# Fitting a minibinder to a bacterial pyrophosphokinase

A phenylalanine set in an arginine-rich loop was the landmark of this site on 2-amino-4-hydroxy-6-hydroxymethyldihydropteridine pyrophosphokinase, a bacterial enzyme of folate synthesis.

Target sequence: MERVFISAGSNLGDRQANLERALVTLDMKGVLLKKRSSLFETEPVGFRDQPWFLNMAVEVETYMPALDLLKVCHEIENAHGRVRTFRGAPRSLDLDILFYGDRVIHTDGLRIPHPRLTERRFVLEPLAEIAPEFVHPLLGESVRRLLEVCPDIAVVRPFNRGDVPR

Starting 76-residue minibinder: SEEEQRELMLKQLLEYSERIRDGEVEGVDPEMEREIVEFLKDESEELRANEEKLSPEMKEILEGLEKLEEEFKARQ

Predicted structure:
Amino acid sequence: MERVFISAGSNLGDRQANLERALVTLDMKGVLLKKRSSLFETEPVGFRDQPWFLNMAVEVETYMPALDLLKVCHEIENAHGRVRTFRGAPRSLDLDILFYGDRVIHTDGLRIPHPRLTERRFVLEPLAEIAPEFVHPLLGESVRRLLEVCPDIAVVRPFNRGDVPR
Amino acid sequence: SEEEQRELMLKQLLEYSERIRDGEVEGVDPEMEREIVEFLKDESEELRANEEKLSPEMKEILEGLEKLEEEFKARQ
């Protein structure tokens, strides 16, 4: 089995329900959930006037080849997209494969490690919660170190602080 | 429910598209506007196909989608 990290995000519809349903669907397709981060509320990158995201990271295990896993992620995203969207619109679900074991993959439509993860605080914060010591196979840096030097200043904050705000 | 989720998503996308019409969103290019028109057309046609089965909320959304589609087309 391969050890895999996936980033999940949503800023359209019931964001938490979308993420939870995505995790259930991954498990039903044989992508075994091992760890999950807390949910984080995150400031949109790019389009300033979009709704804020919920983001999380998960560690999974699978026998599925990386390209097949990518297809599964796309299928799950499309199932959540019963409403057609347009470029730049809020998204009901984004699934990104961050790492697939210690492999470096450069093929049509798939780059692993994910090329943008080092620039994305909304990826690194949840990932560092569950795998701070994991070493980027190409850069040789831990996830904790990648977060420390991340240039992204967008807000990332814990979500679901209990029933009543303190 | 799944239908309530769809209503919420469509309402949010309609509201976002209205903000684009009103110039409240930066970075919108002509291709993005064309994709918005396609979105509005496709969703309104799908809803219209089963209009008599739509909830009151969804009928309101349908009317909003159609009105906004016409407004974007008039800008072209």

All structures and outcomes here were computed, and none was confirmed by experiment.

The binder initially surrounded that phenylalanine, target Phe86, with Tyr16 from its first helix and Met32, Ile36 and Phe39 from its second. The first helix also covered target Leu12 and Val83, while acidic binder residues paired with target Arg82, Arg84 and Arg87. Each design was built on the baseline, meaning the best design so far, and compared with it.

## Tyr16Phe

Tyr16Phe left the modelled interface about level and was not kept. Without its hydroxyl, the ring still rested against target Gln50, Phe86 and Pro90, and also reached Ala89, suggesting that the ring did most of the work.

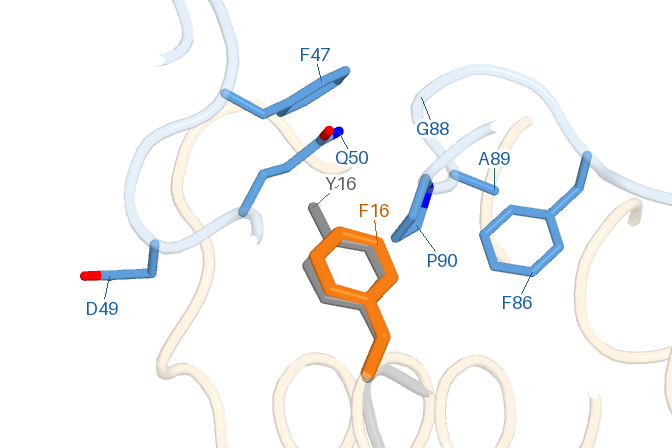
Tyr16Phe is shown with the old side chain gray, the new one orange, and target residues including Gln50, Phe86 and Pro90 blue. These views use one predicted model apiece and draw its polar contacts as dashes; the description keeps to bonds found in a majority of the models.

## Glu24Asp/Ile36Lys

Glu24Asp/Ile36Lys was predicted to diminish binding sharply, and the binder could not be placed reliably. Its loop residue Glu24 had only grazed target Asp49, whereas Ile36 had lain against target Phe86. Putting a charge into that hydrophobic contact was a plausible cause, though neither change was isolated.

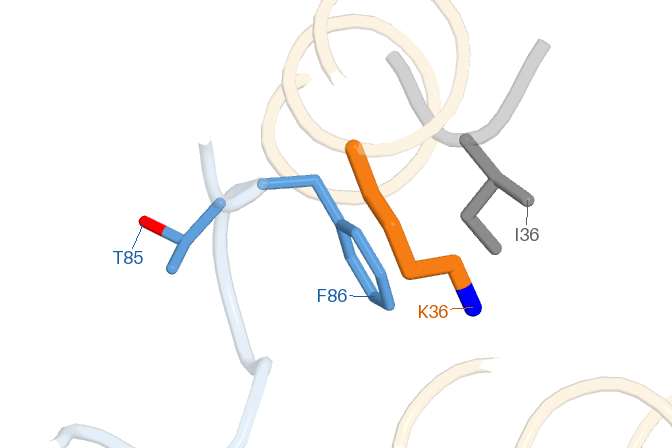
Ile36Lys is overlaid on the baseline pose beside target Thr85 and Phe86.

## Arg19His/Ile20Val

Arg19His/Ile20Val, in the first helix, was expected neither to help nor to hurt, so the baseline stood. Histidine gave up arginine's salt bridge and backbone hydrogen bond to target Asp49 but lay against both Asp49 and Phe47. Valine lost a faint touch on target Phe86. New contacts from binder Tyr16 to target Phe47 and Gly88 may have compensated.

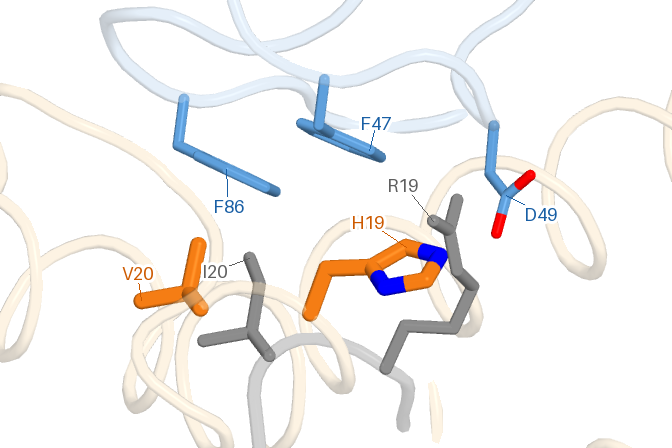
Arg19His/Ile20Val appears with target Phe47, Asp49 and Phe86.

## Phe39Arg

With Phe39Arg, the modelled interface deteriorated severely, leaving no dependable binding pose. The binder's ring had lain against target Arg84 and Phe86. Arginine probably both spoiled that packing and brought positive charge to an already positive loop.

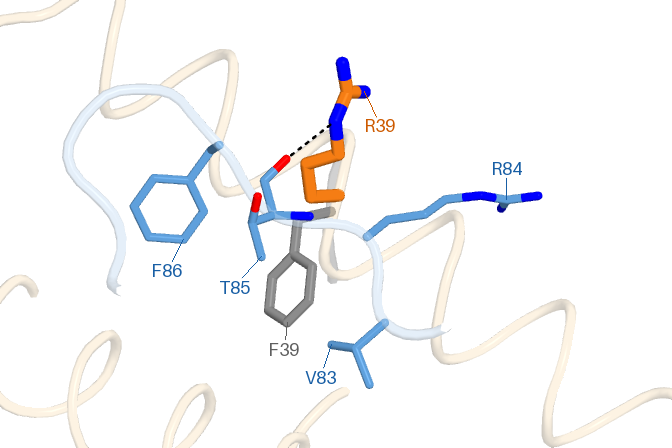
Phe39Arg is drawn beside target Val83 through Phe86.

## Tyr16Phe/Glu43Ile

Tyr16Phe/Glu43Ile was expected to leave affinity much the same and was set aside. The ring kept its partners, while isoleucine in the second helix lost glutamate's hydrogen bond to the target Arg84 backbone and merely brushed Val83 and Arg84. That bond appeared dispensable here.

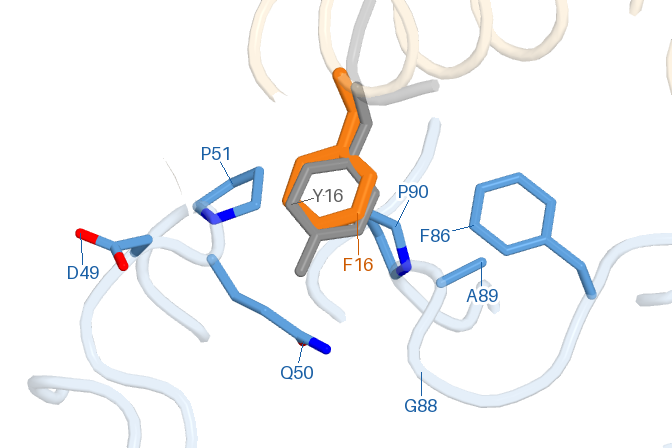
Tyr16Phe is shown near target Gln50, Phe86 and Pro90.

## Arg6Tyr/Glu43Gln

Arg6Tyr/Glu43Gln was predicted to boost binding and became the baseline. In the first helix, arginine had hardly reached target Val83, but tyrosine settled against both Val83 and Arg82. Binder Gln43 also met Val83, giving up the backbone bond to target Arg84. Better coverage of the valine and less charge repulsion could explain the gain, although credit belonged to the pair.

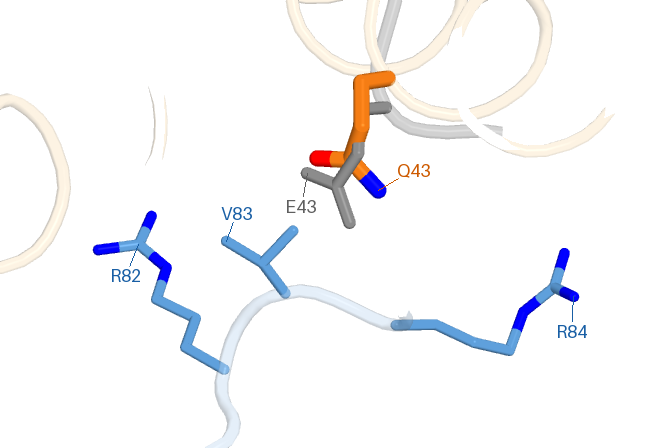
Glu43Gln appears beside target Arg82, Val83 and Arg84.

## Glu3Trp/Gln5Asn

After Glu3Trp/Gln5Asn, the modelled interface improved, and both first-helix changes were carried forward. Like the glutamate before it, tryptophan made no lasting target contact. The shorter asparagine preserved hydrogen bonds to target Asn18 and the Asp14 backbone. Binder Glu35 newly touched target Phe86, but the contacts did not clearly explain the improvement.

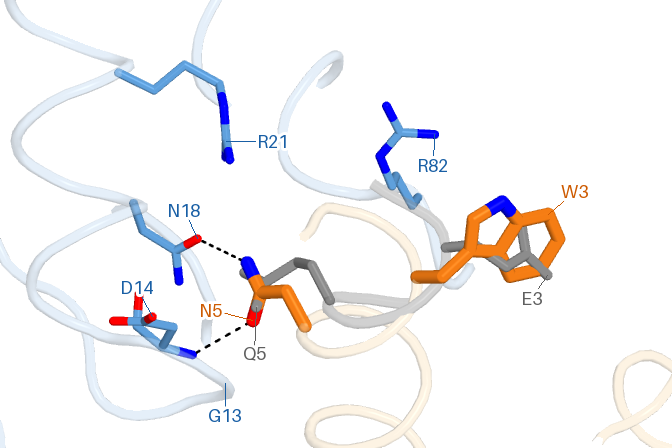
Glu3Trp/Gln5Asn is shown with target Asp14, Asn18, Arg21 and Arg82.

## Asn50Glu

Asn50Glu was expected to enhance affinity and joined the baseline. This second-helix position, previously without a stable partner, formed a salt bridge with target Arg82 as binder Glu2 lost its own. Binder Phe39, Asp42 and Gln43 also engaged target Arg84, so the new charge pair may have helped seat the helix along the loop.

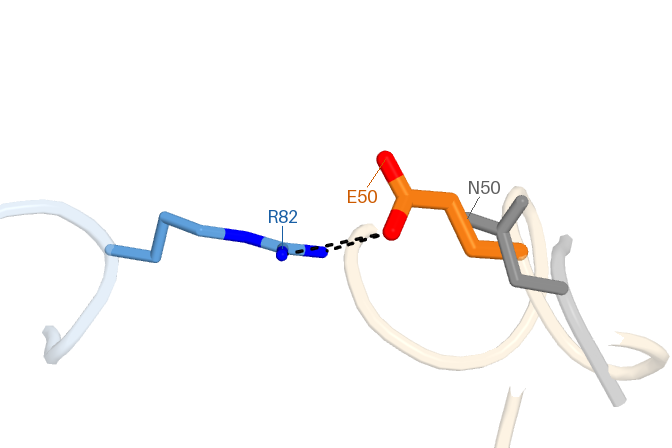
Asn50Glu is drawn with target Arg82.

## Tyr16Phe/Glu24Asp

Tyr16Phe/Glu24Asp was expected to hurt and was dropped. Binder Tyr16 by now formed a hydrogen bond with target Gln50, which phenylalanine could not make. In the binder's loop, aspartate skimmed target Asp49 just as glutamate had. This design alone could not apportion the loss.

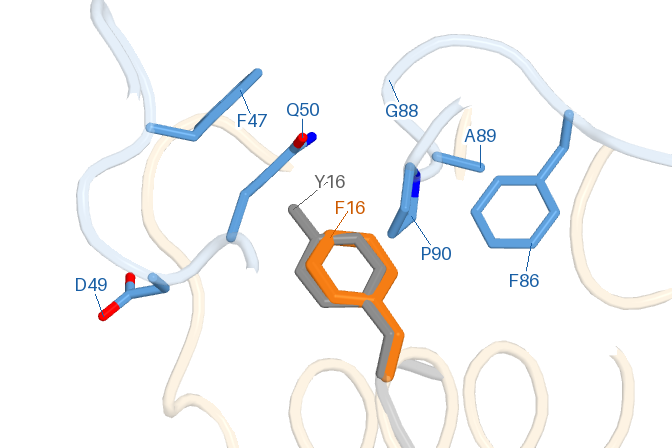
Tyr16Phe appears among target Asp49, Gln50, Phe86 and Pro90.

## Met9Ile

Met9Ile was expected to reduce affinity greatly. At this first-helix position, isoleucine retained target Leu12 and Val83 but no longer reached Ser92, and binder Asp42 and Gln43 lost contacts with target Arg84. Methionine's long, flexible chain probably fitted where a shorter, branched one could not, despite both being hydrophobic.

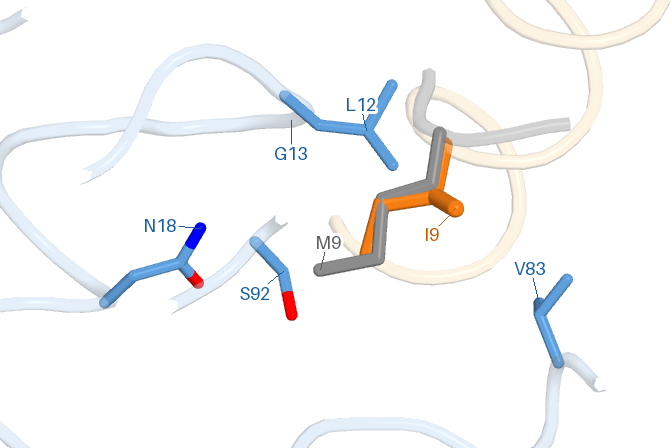
Met9Ile is shown with target Leu12, Val83 and Ser92.

## Tyr16Thr/Gln43Glu

With Tyr16Thr/Gln43Glu, the modelled interface deteriorated badly. Threonine still touched target Phe86 and Pro90 but lost Gln50, and binder Met32 came away from target Phe86 and Gly88. Glutamate kept the backbone bond to target Arg84 but lost the one to Arg82. Because the starting binder had accommodated Glu43, the missing ring was the likelier cause.

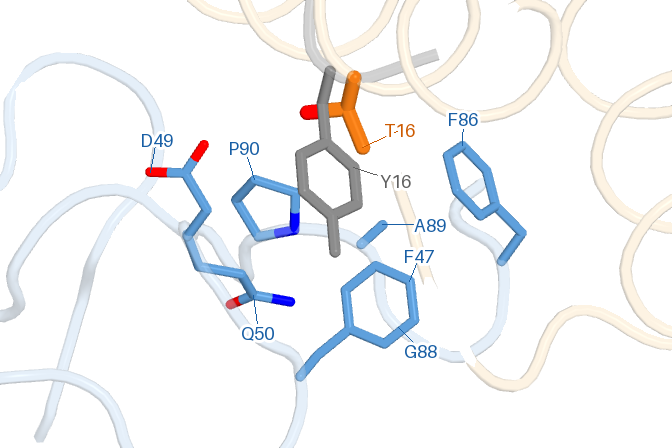
Tyr16Thr is drawn near target Gln50, Phe86, Gly88 and Pro90.

## Tyr16Phe on the updated baseline

Tyr16Phe alone was predicted to leave binding essentially unchanged, and tyrosine stayed. The hydrogen bond to target Gln50 disappeared while the ring's packing survived. The earlier cost of Tyr16Phe/Glu24Asp therefore seemed to depend on Glu24Asp, for reasons the contacts did not reveal.

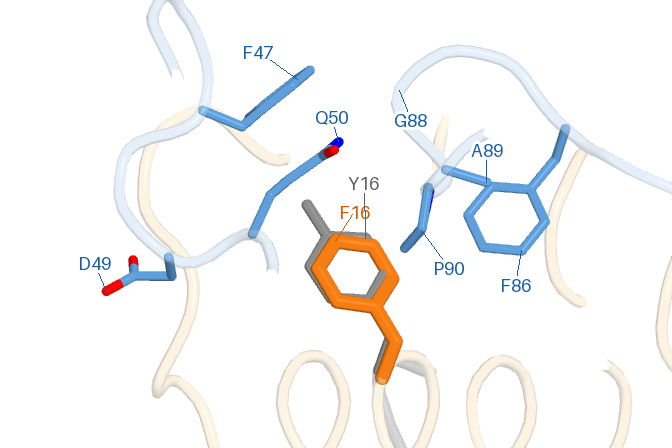
Tyr16Phe appears with target Gln50, Phe86, Ala89 and Pro90.

## Asn5Tyr

Asn5Tyr was expected to hurt substantially. Tyrosine still touched target Asp14 and found a hydrogen bond to Arg21, but forfeited those to Asn18 and the Asp14 backbone. The bulky ring apparently could not replace a compact amide, which can donate and accept hydrogen bonds through separate atoms.

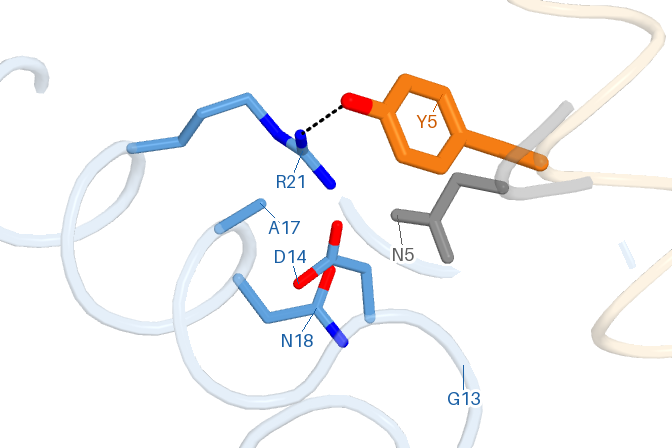
Asn5Tyr is shown beside target Asp14, Asn18 and Arg21.

## Met9Tyr/Ser17Leu

Met9Tyr/Ser17Leu was predicted to diminish binding drastically, and no trustworthy pose emerged. Methionine had fitted among target Leu12, Val83 and Ser92, while serine had lightly touched target Phe86. Either enlarged side chain might have crowded the first helix off the surface.

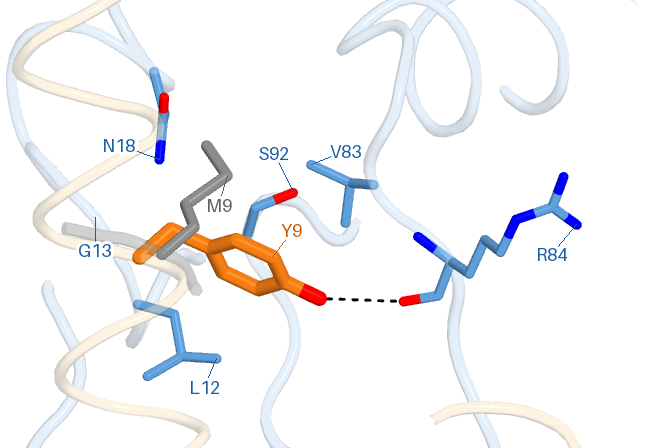
Met9Tyr is drawn with target Leu12, Val83 and Ser92.

## Met9Glu/Gln43Ile

Met9Glu/Gln43Ile was expected to reduce affinity steeply. Glutamate retained only target Leu12, and isoleucine exchanged backbone bonds to target Arg82 and Arg84 for contact with Val83. Binder Asn5 also lost its hydrogen bonds. Since Ile43 had been tolerated in an earlier design, suspicion fell mainly on placing a charge in methionine's largely hydrophobic niche.

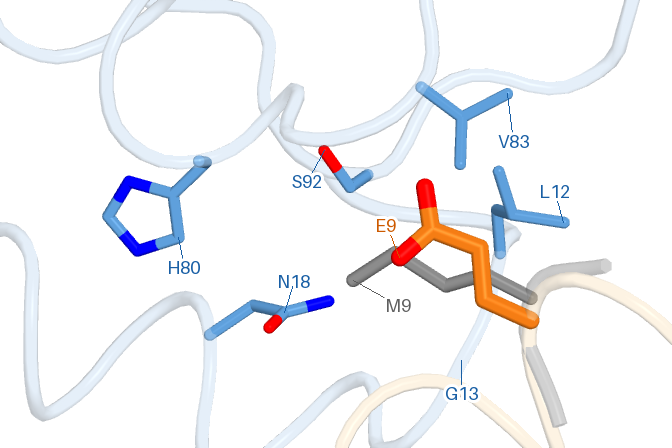
Met9Glu appears near target Leu12, Asn18, Val83 and Ser92.

## Asn5Asp

Asn5Asp made the modelled interface deteriorate sharply. Although similar in size to asparagine, aspartate lacks its hydrogen-bond donor, and it left target Asp14 and Asn18 for a salt bridge with Arg21. As with tyrosine, reaching that arginine seemed a poor trade for the amide's bonds.

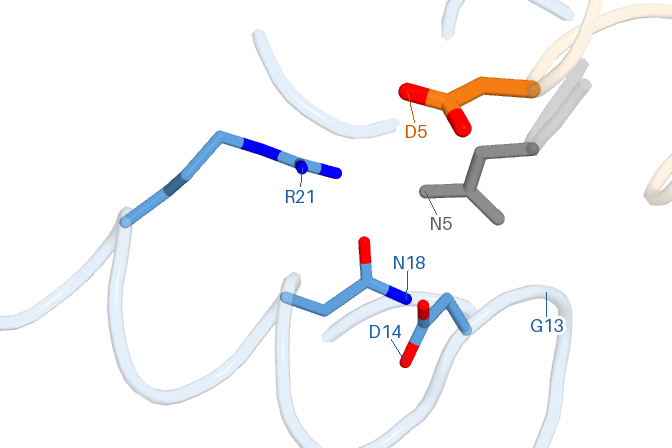
Asn5Asp is shown with target Asp14, Asn18 and Arg21.

## Val25Tyr/Glu31Tyr

Val25Tyr/Glu31Tyr was predicted to diminish binding and was not retained. In the binder's loop, Tyr25 met target Asp49 more fully than valine had, while second-helix Tyr31 lost a marginal contact with target Arg87. Binder Met32 also left target Phe86 and Gly88, which may have outweighed the added packing.

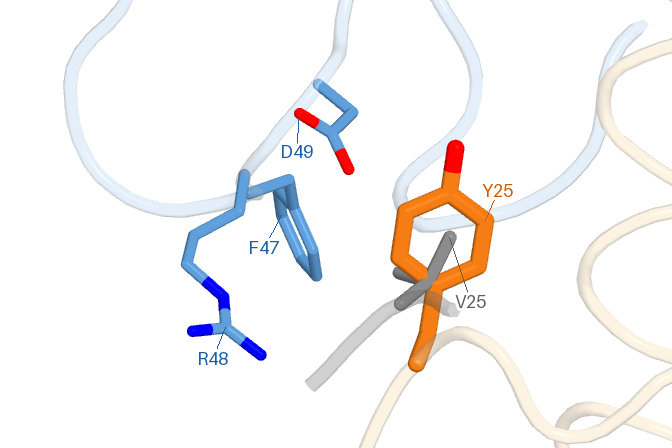
Val25Tyr is drawn beside target Phe47, Arg48 and Asp49.

## The resulting binder

The best design carried Glu3Trp/Gln5Asn/Arg6Tyr/Glu43Gln/Asn50Glu. Its interface was confidently modelled and greatly improved over the start.

Final sequence: SEWENYELMLKQLLEYSERIRDGEVEGVDPEMEREIVEFLKDQSEELRAEEEKLSPEMKEILEGLEKLEEEFKARQ

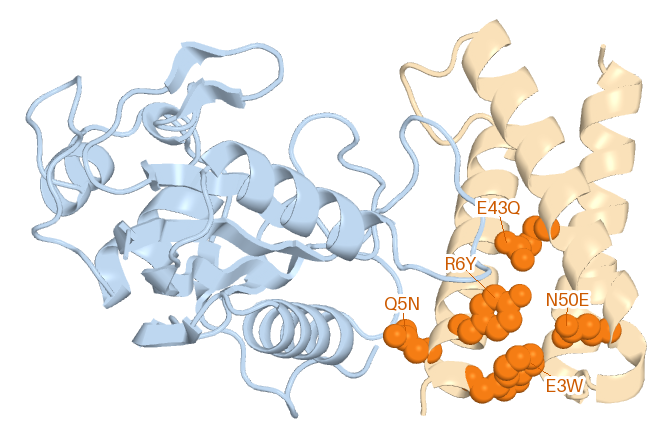
The whole complex shows the target in pale blue and the binder in pale orange, with side chains that differ from the start as orange spheres.

## What this target wanted from a binder

The predictions favored a hydrophobic core. On the binder's first helix, that meant flexible Met9 against target Leu12, Val83 and Ser92, and an aromatic ring at position 16, with its hydroxyl optional. On the second, Met32, Ile36 and Phe39 completed the enclosure of target Phe86.

Around that core, they favored an amide at binder position 5 for target Asn18 and the Asp14 backbone, and acids facing the target's arginines. Binder Glu50 with target Arg82 was the clearest case, while binder Asp42 and Glu46 paired with Arg84, and binder Asp29 and Glu35 with Arg87. The binder's Tyr6 and Gln43 were supported only as a pair, as were Trp3 and Asn5.

The predictions argued against branching at binder position 9, tyrosine or aspartate at 5, and arginine at 39. With less certainty, because the changes came paired, they also disfavored charge or bulk at 9, a small residue at 16, lysine at 36, aspartate at 24, and tyrosines at 25 and 31.